Scientist: Let's start with the design and how it sits. The target is the ATP synthase epsilon chain from Verrucomicrobiota, part of the enzyme's rotating central stalk. The binder is an antibody Fv, and residues are numbered straight along each chain as shown.
Target: MPLSLEIITPEGVAWSGKDIDSVVMPARDGEIEILPGHIPLITMLNAGRIGIKKGADEEDLAIDKGYARCMGDVVSVLTEAAIEVENIDYAAAEDAKNEALKAIEQAKLNRNLDEIEIERLEAIARFSIAQLLAKGKK
Starting design, heavy-chain then light-chain: VH: DVHLQESGPGLVKPSQSLSLTCYVTGYSITSDYDWTWIRQFPGNKLEWMGYIFFFGMTLYNPSLKNRISITRDTSKNQFFLKLNSVTAEDTASYYCAATNVFSGEAFDYWGQGTTLTVSS VL: QIVLTQSPAIMSASPGEKVTLTCSASSTSVSSGVYWYQQKPGSSPKLWIYSTSNLASGVPARFSGSGSGTSYSLTISSLEAEDGASYFCHQEKSFIATFGGGTKLEIK

This is the structural model for those sequences.
């Protein structure tokens, strides 16, 4: 049976597809590739690239941290953010990264360290970096 | 074993917000389990309301998405439900529950539940 | 969203009888199975059967689960008085969980 894949964010289903030949994911211990017939698997995911092969077609997404479940040829990915690589604006992602990193540094210099705000900025920087790497790889 | 206990006000007026606390012992809410609110209406129907996952992400029932907020305080090992703009239809028993990350989908542990009535 | 339909809503049976409760899913989409919960009045639900056919810890051997696709069942081979309860089925797809409406099993 071919794979099916869903990528889910707090905003809803970010990507969904059937008849998939393989899924490559940024697992905690390294990139993994899931093929039909894979044994049940649950793994944490780093921010990075998901690669999807369907026949001659290949699609890539950038994702934030999350986890994946692979059961019965169904792959479910839960992540804080996802974007298709073809929709990434490289310059905008680079600006978002730089603005987030600068804001973190300004907060440290001004000794105005709101832990919640710093986490938010770090998440922006992390996901922006994942986008830049995924887009640059193509 | 994971132990869960709900706490809340019992009664809320229409158009206000309900707020519930789930007290968790036995495990850290940042490891090994995903955390859930489930409610049971008069007439016994169950509704999954949303998750807060062990890494802090939330996912909500689409029917509640614009009214629900699930948050946590990791230093107190507690997670919270807030439901805005309540009506009589939100009268229910509210449960918190836990799912083992490695088993995937079952609600393995449930609190005893707390009844919340929305009435004028 | 997958709708689970349990029928009948209320069932009565005598001790010693074989009882089968059903749970039907609205879709044939790929599923990791169905989960069953037992709930007695005044108590919270308890996980009873997981992944369609596996008994949770402490569940008597007279219980069994089966099914595939859109059709699932919970069977009690020889009913005992203590089995009177409401039974709910549950599934999850795309991290969205839904429950059946439940079957209340009454002991005659």
């Amino acid at each position: 049976m071919p794979l099916s894949l869903e990528i889910i964010t707090p905003e809803g289903v970010a990507w969904s597809g059937k008849d998939i030949d393989s899924v490559v994911m940024p697992a905690r211990d390294g990139e993994i590739e899931i093929l039909p017939g894979h044994i049940p698997l649950i793994t944490m995911l780093n921010a990075g690239r998901i690669g999807i092969k369907k026949g001659a077609d290949e699609e890539d997404l950038a994702i934030d941290k999350g986890y994946a479940r692979c059961m019965g040829d169904v792959v479910s990915v839960l992540t804080e953010a996802a974007i298709e690589v073809e929709n990434i604006d490289y310059a905008a992602a680079e600006d978002a990264k730089n603005e987030a990193l600068k804001a973190i540094e300004q907060a440290k210099l001004n000794r105005n360290l709101d832990e919640i705000e710093i986490e938010r900025l770090e998440a922006i920087a992390r996901f922006s970096i994942a986008q830049l790497l995924a887009k640059g790889k193509k | 074993d994971v132990h869960l206990q709900e706490s809340g006000p019992g009664l809320v007026k229409p158009s206000q917000s309900l707020s519930l606390t789930c007290y968790v012992t036995g495990y850290s809410i940042t490891s090994d389990y995903d955390w859930t609110w489930i409610r049971q209406f008069p007439g016994n129907k169950l509704e999954w309301m949303g998750y807060i996952f062990f890494f802090g992400m939330t996912l909500y029932n689409p029917s509640l998405k614009n009214r629900i907020s699930i948050t946590r305080d990791t230093s107190k090992n507690q997670f919270f439900l807030k439901l805005n703009s309540v009506t009589a239809e939100d009268t229910a028993s509210y449960y918190c529950a836990a799912t083992n990350v490695f088993s995937g989908e079952a609600f393995d542990y449930w609190g005893q539940g707390t009844t919340l009535t929305v009435s004028s | 969203q997958i709708v689970l339909t349990q029928s009948p809503a209320i069932m009565s049976a005598s001790p010693g009888e074989k009882v089968t409760l059903t749970c039907s899913a609205s879709s044939t989409s790929v599923s990791s199975g169905v989960y069953w919960y037992q709930q007695k009045p005044g108590s919270s639900p308890k996980l009873w059967i997981y992944s369609t056919s596996n008994l949770a810890s402490g569940v008597p051997a007279r219980f069994s689960g089966s099914g595939s696709g859109t059709s699932y069942s919970l069977t009690i081979s020889s009913l005992e008085a203590e089995d009177g309860a409401s039974y709910f089925c549950h599934q999850e797809k795309s991290f969205i969980a839904t429950f059946g409406g439940g079957t209340k099993l009454e002991i005659k």

Colleague: The structures here are computed, and so are the outcomes: each one reflects how a structure prediction model rates that variant's interface, and nothing has been measured.
In the starting model, the heavy-chain's second loop lies on a greasy strip of the target. F53 touches the target's L78, F54 reaches M44 and Y67, F55 covers G66 and Y67, and M57 spans T9, P10, L78, T79 and E80. D34 hydrogen-bonds to Y67. In the third heavy-chain loop, G104 hydrogen-bonds to R69 through its backbone. On the light-chain, E92 forms a salt bridge with R69, S94 hydrogen-bonds to E6, and F95 packs against I8, Y67, R69, S76 and L78.

Scientist: The first step changes that glycine near R69. Any binding penalty from heavy-chain G104H?

Colleague: None predicted, and no bonus either, so the starting design stays the running best. The backbone hydrogen bond to R69 disappears and H104 finds no steady contact of its own. Heavy-chain F55 picks up L78, which may offset the loss.

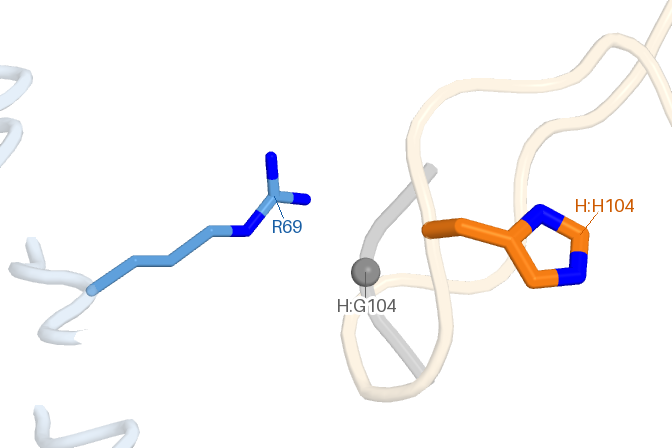
Close-up of heavy-chain G104H beside the target's R69, with the old side chain gray, the new one orange and the target's residue blue. Only one of the repeated predictions is pictured each time, with dashes for its possible hydrogen bonds; the description keeps to bonds found in a majority of the models.

Scientist: Next, the light-chain's third loop. Is the F95Y variant a weaker or stronger partner for the target?

Colleague: Stronger, by prediction, and it becomes the running best. The contacts don't explain why: Y95 keeps I8, S76 and L78 but loses Y67 and R69. Tyrosine does keep the aromatic ring while adding a polar hydroxyl. Heavy-chain F55 also gains L78.

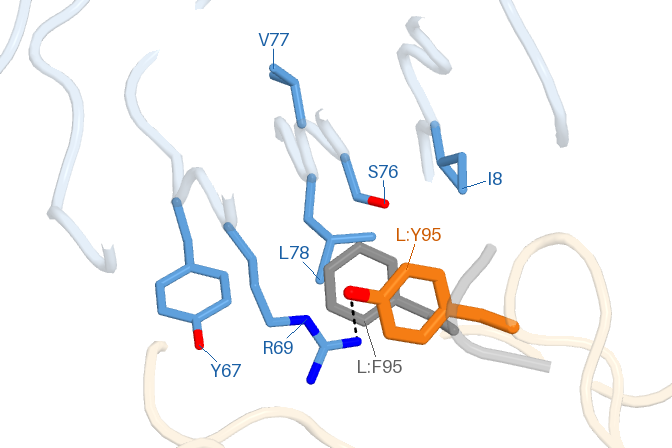
Close-up of light-chain F95Y with the target's I8, Y67, R69, S76, V77 and L78.

Scientist: Now a double mutation on the heavy-chain, F55Y with F102Y. Rate the pair as positive, negative or null for affinity.

Colleague: Strongly negative, the model predicts, so it isn't carried forward. Y55 keeps M44 and Y67 but loses G66 and L78, while Y102 stays on I42 as F102 did. Nearby, F54 loses M44 and M57 loses E80. Perhaps the added hydroxyls suit this greasy surface poorly, but the pair can't be split.

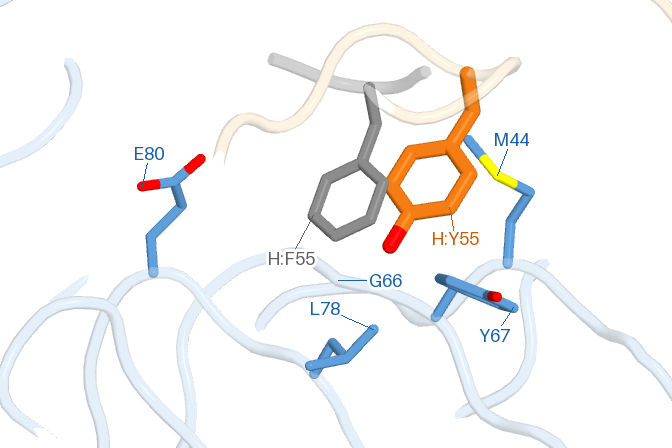
Close-up of heavy-chain F55Y with the target's M44, G66, Y67, L78 and E80.

Scientist: Another heavy-chain pair: G56I and L59K. Any binding penalty from those?

Colleague: Yes, a large one is predicted, and the running best stands. G56 only grazes E80, but L59 packs on I8 and P10. With both changed, the model no longer places either residue with confidence. A charged lysine is probably a poor substitute for leucine against I8 and P10, though the isoleucine could share the blame.

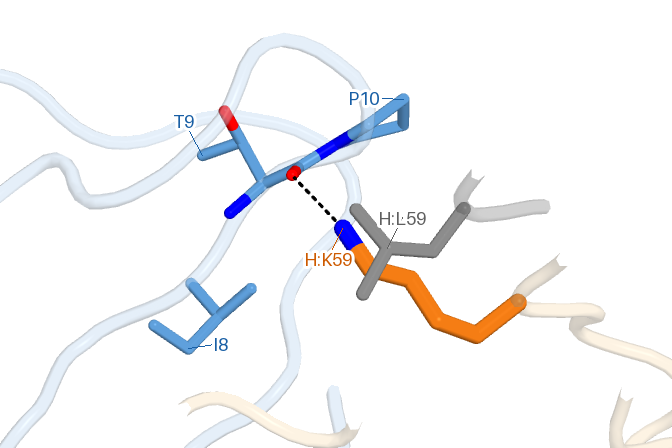
Close-up of heavy-chain L59K with the target's I8, T9 and P10.

Scientist: What about heavy-chain F54M, on the same loop? Is that variant a weaker or stronger partner?

Colleague: Apparently neither, as modelled, so the running best is unchanged. M54 still packs on Y67 but gives up M44, and neighbouring L59 loses I8. Methionine is also large and greasy, which may be why the swap is tolerated.

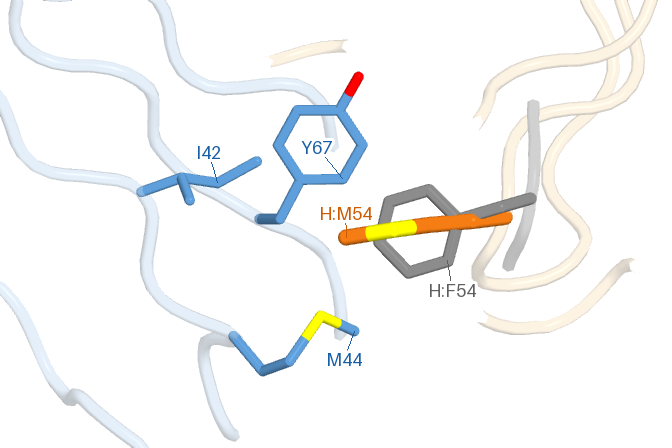
Close-up of heavy-chain F54M with the target's I42, M44 and Y67.

Scientist: Then M57L, also on the heavy-chain. Positive, negative or null for affinity?

Colleague: Negative, and heavily so, in the prediction; the mutation is dropped. M57 touches I8, T9, P10, L78, T79 and E80. L57 keeps only P10, T79 and E80. Both side chains are greasy, so methionine's longer, unbranched shape is the likelier reason it covers more.

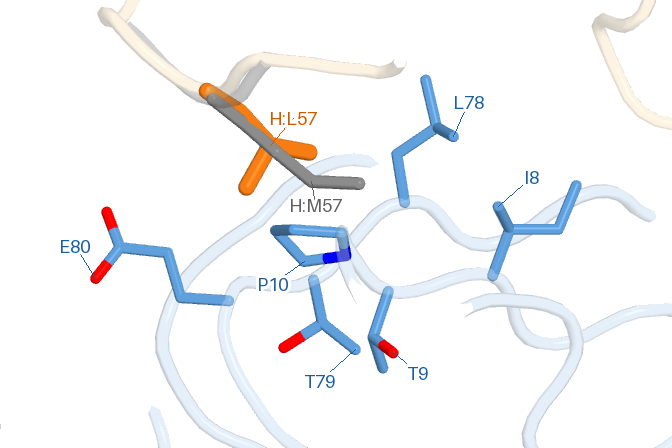
Close-up of heavy-chain M57L with the target's I8, T9, P10, L78, T79 and E80.

Scientist: Back to position 59, with a milder change this time. Any binding penalty from heavy-chain L59V?

Colleague: Yes, and again a large one is predicted, so L59 stays. It packs on I8 and P10, whereas V59 has no reliable placement in the model. Valine is just as nonpolar but smaller, so it may fail to fill the space.

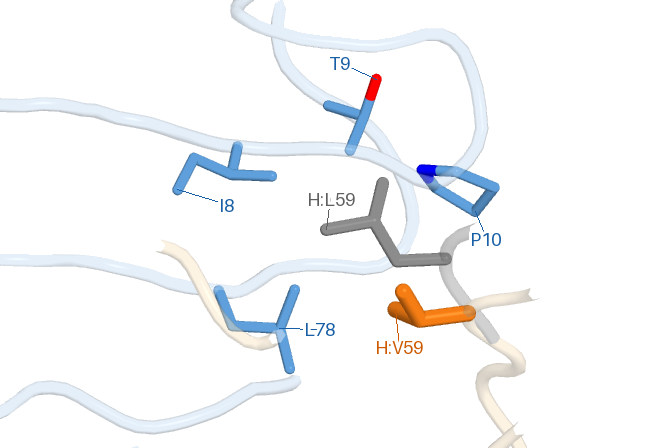
Close-up of heavy-chain L59V with the target's I8, T9, P10 and L78.

Scientist: Over to the third heavy-chain loop. Does E105T make a weaker or stronger partner?

Colleague: Neither, as far as the model can tell, and the running best is kept. E105 has only a glancing contact with R69 here, and so does T105. With so little contact to lose, removing the negative charge seems to cost nothing in this model.

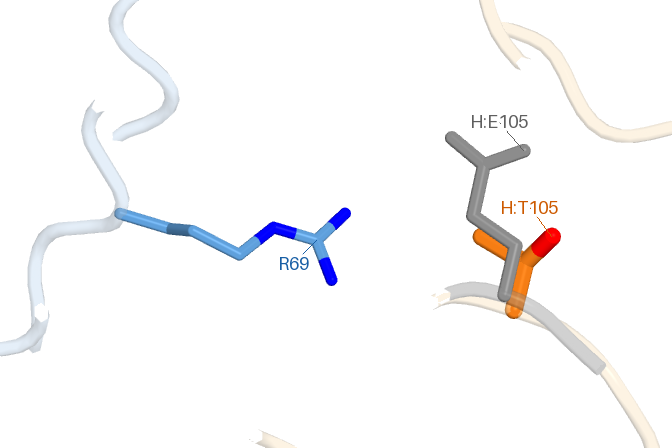
Close-up of heavy-chain E105T beside the target's R69.

Scientist: The next step touches both chains: heavy-chain F53M and light-chain S94Y. How do you rate them together?

Colleague: Negative by a wide margin, the model predicts, so neither is carried forward. M53 still packs on L78. Y94 trades the hydrogen bond to E6 for packing against it, and heavy-chain F55 loses L78. Losing the polar link to acidic E6 may matter, but nothing here separates the two mutations.

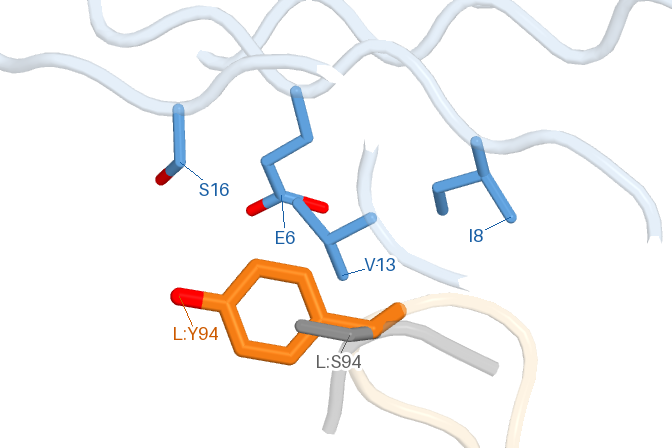
Close-up of light-chain S94Y with the target's E6, I8, V13 and S16.

Scientist: Heavy-chain F102E comes with G104H this time. Any binding penalty from the pair?

Colleague: None; a bonus is predicted, and the pair joins light-chain Y95 in the running best. E102 still packs on I42 and gains a backbone hydrogen bond to R69. H104 only brushes R69, much as G104 did. An acidic residue may also suit the surroundings of positively charged R69. G104H alone was neutral in the starting design, which points towards F102E, but F102E hasn't been tried alone.

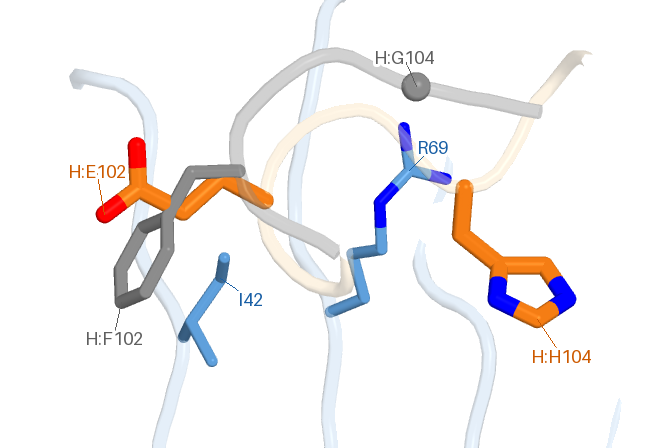
Close-up of heavy-chain F102E and G104H with the target's I42 and R69.

Scientist: On that new background, heavy-chain F55W is paired with light-chain S94R. Weaker or stronger?

Colleague: Weaker, by prediction, so the running best stays. R94 looks good locally: it forms a salt bridge with E6, hydrogen-bonds to S16, and packs on E6, I8 and V13. W55 keeps M44, Y67 and L78 but drops G66. Meanwhile, heavy-chain E102 loses I42, and both E102 and S103 lose their backbone hydrogen bonds to R69. The new contacts may come at the expense of that loop, and either mutation could be responsible.

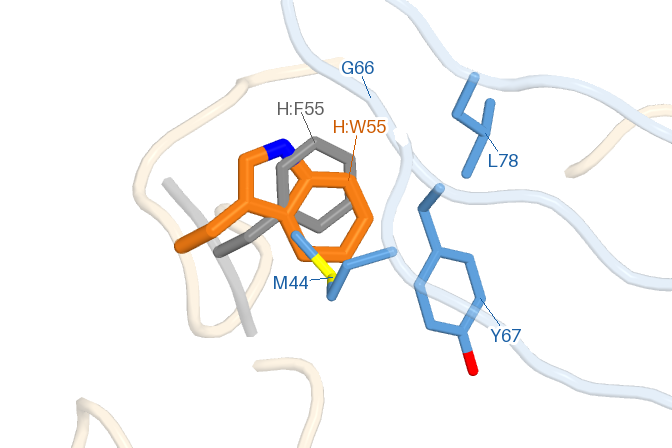
Close-up of heavy-chain F55W with the target's M44, G66, Y67 and L78.

Scientist: Now the improved light-chain position again. Rate Y95L as positive, negative or null.

Colleague: Negative, with a large predicted loss, so Y95 stays. L95 still packs on I8 and L78 but loses S76, and heavy-chain E105 loses a salt bridge with R69. Leucine is greasy but has no aromatic ring, and both phenylalanine and tyrosine do better here, so the ring probably matters.

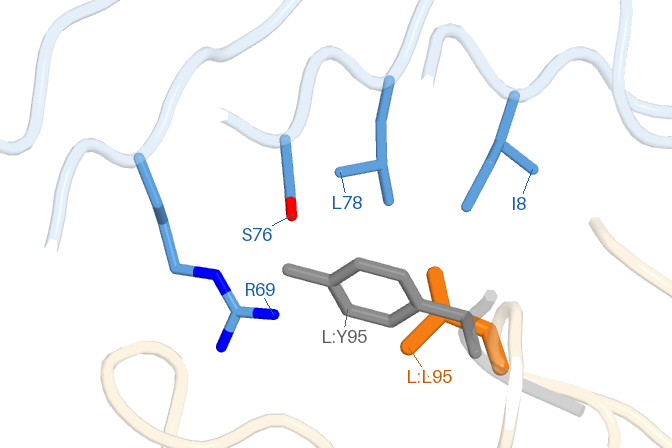
Close-up of light-chain Y95L with the target's I8, R69, S76 and L78.

Scientist: Position 57 once more. Any binding penalty from heavy-chain M57I?

Colleague: Yes, a large one in the prediction, and methionine is retained. M57 packs on T9, P10, L78, T79 and E80, while I57 can't be placed confidently. As with leucine, greasiness alone doesn't seem to be enough; the branched side chain probably fits less well.

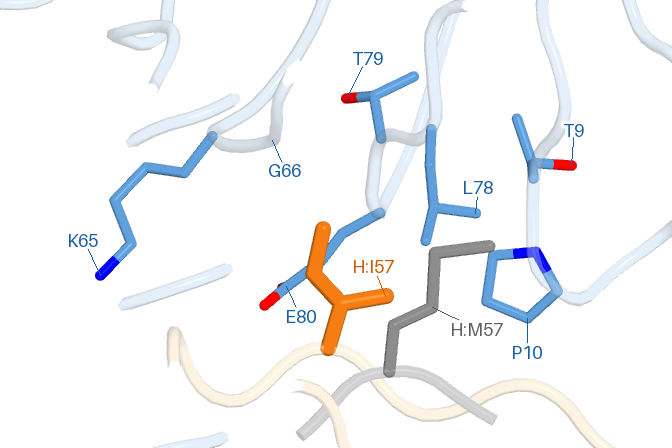
Close-up of heavy-chain M57I with the target's T9, P10, K65, G66, L78, T79 and E80.

Scientist: And heavy-chain L59V, repeated on the current background: a weaker or stronger partner?

Colleague: Weaker again, it's predicted, though by less than before. The running best keeps L59. V59 merely grazes T9 instead of packing on I8 and P10, consistent with valine being too small. In the third heavy-chain loop, V101 loses Y67, and E102 and S103 lose their backbone hydrogen bonds to R69.

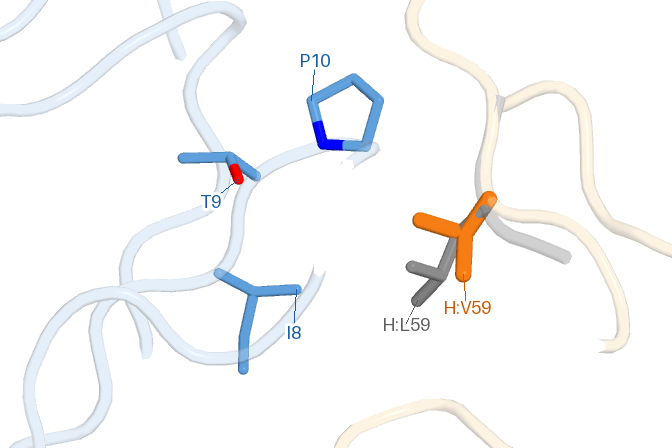
Close-up of heavy-chain L59V with the target's I8, T9 and P10.

Scientist: Two light-chain neighbours change next, K93N and S94N. Positive, negative or null?

Colleague: Negative, the model suggests, so both originals stay. K93 forms a salt bridge with E6, and S94 hydrogen-bonds to it. N93 has no steady contact, and N94 packs on V13 instead. Neutral asparagine can't replace lysine's charge opposite E6, a likely part of the cost. The heavy-chain contacts from V101, E102 and S103 to Y67 and R69 go too, and the two mutations aren't separated.

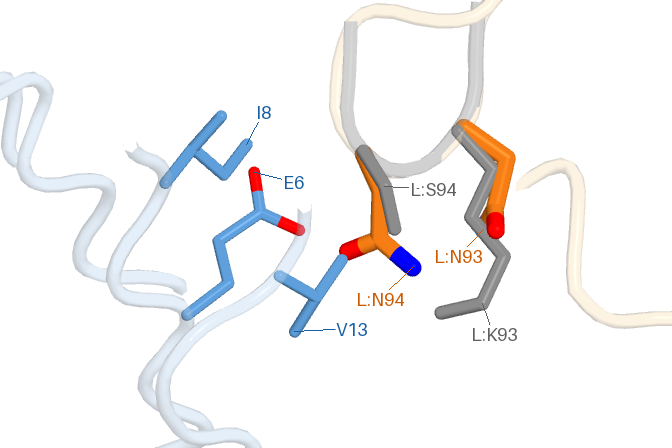
Close-up of light-chain S94N and K93N with the target's E6, I8 and V13.

Scientist: Position 54 returns as well. Any binding penalty from heavy-chain F54Y?

Colleague: Yes, a large predicted one, and F54 remains. The whole pose shifts. Y54 keeps M44, loses Y67, and its side chain hydrogen-bonds to the backbone of G66. D34 and F53 gain Y67 and F55 gains E80, but F55 loses M44 and L59 loses both I8 and P10. Methionine was tolerated here earlier, so the polar hydroxyl may be what this spot resists.

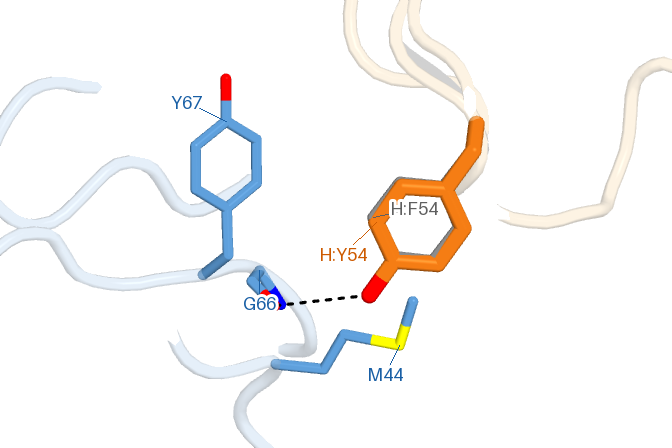
Close-up of heavy-chain F54Y with the target's M44, G66 and Y67, the old binder laid onto the new pose.

Scientist: So which design comes out on top?

Colleague: The one carrying light-chain F95Y plus heavy-chain F102E and G104H. It's predicted to be far better than the starting design, with a confidently modelled interface.
Final design, heavy-chain then light-chain: VH: DVHLQESGPGLVKPSQSLSLTCYVTGYSITSDYDWTWIRQFPGNKLEWMGYIFFFGMTLYNPSLKNRISITRDTSKNQFFLKLNSVTAEDTASYYCAATNVESHEAFDYWGQGTTLTVSS VL: QIVLTQSPAIMSASPGEKVTLTCSASSTSVSSGVYWYQQKPGSSPKLWIYSTSNLASGVPARFSGSGSGTSYSLTISSLEAEDGASYFCHQEKSYIATFGGGTKLEIK

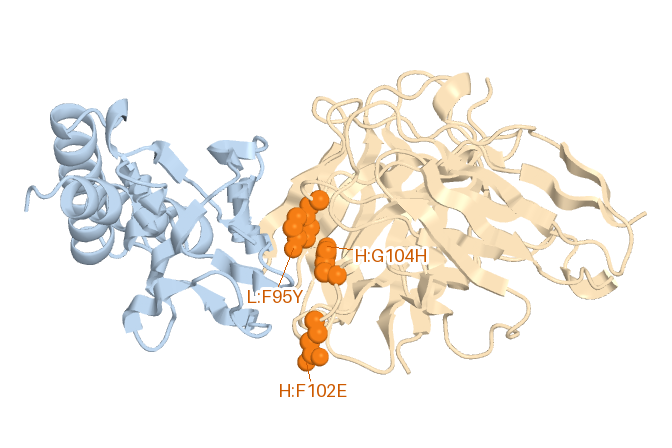
The whole final complex, with the target pale blue, the binder pale orange, and the side chains that differ from the start shown as orange spheres.

Scientist: What does this target want from a binder, then?

Colleague: The predictions favor a greasy heavy-chain second loop over I8, P10, M44, Y67 and L78, with polar and charged contacts around it. Keep M57, since leucine and isoleucine both do far worse, and L59, since valine loses twice. At 54, favor a large nonpolar side chain: phenylalanine or methionine, not tyrosine. Phenylalanine is the safer choice at 53 and 55, but their replacements were tested only in pairs.
On the light-chain, position 95 wants an aromatic ring, preferably tyrosine. K93 and S94 both engage acidic E6, and every pair that altered S94 lost ground, even the one that added a salt bridge.
Near R69, E102 with H104 is favored as a pair. E105 forms a salt bridge with R69 in the final model, though threonine was neutral there earlier. Above all, avoid trading a well-fitted side chain for one that is merely similar in greasiness. Whether any of these designs really binds is still unknown.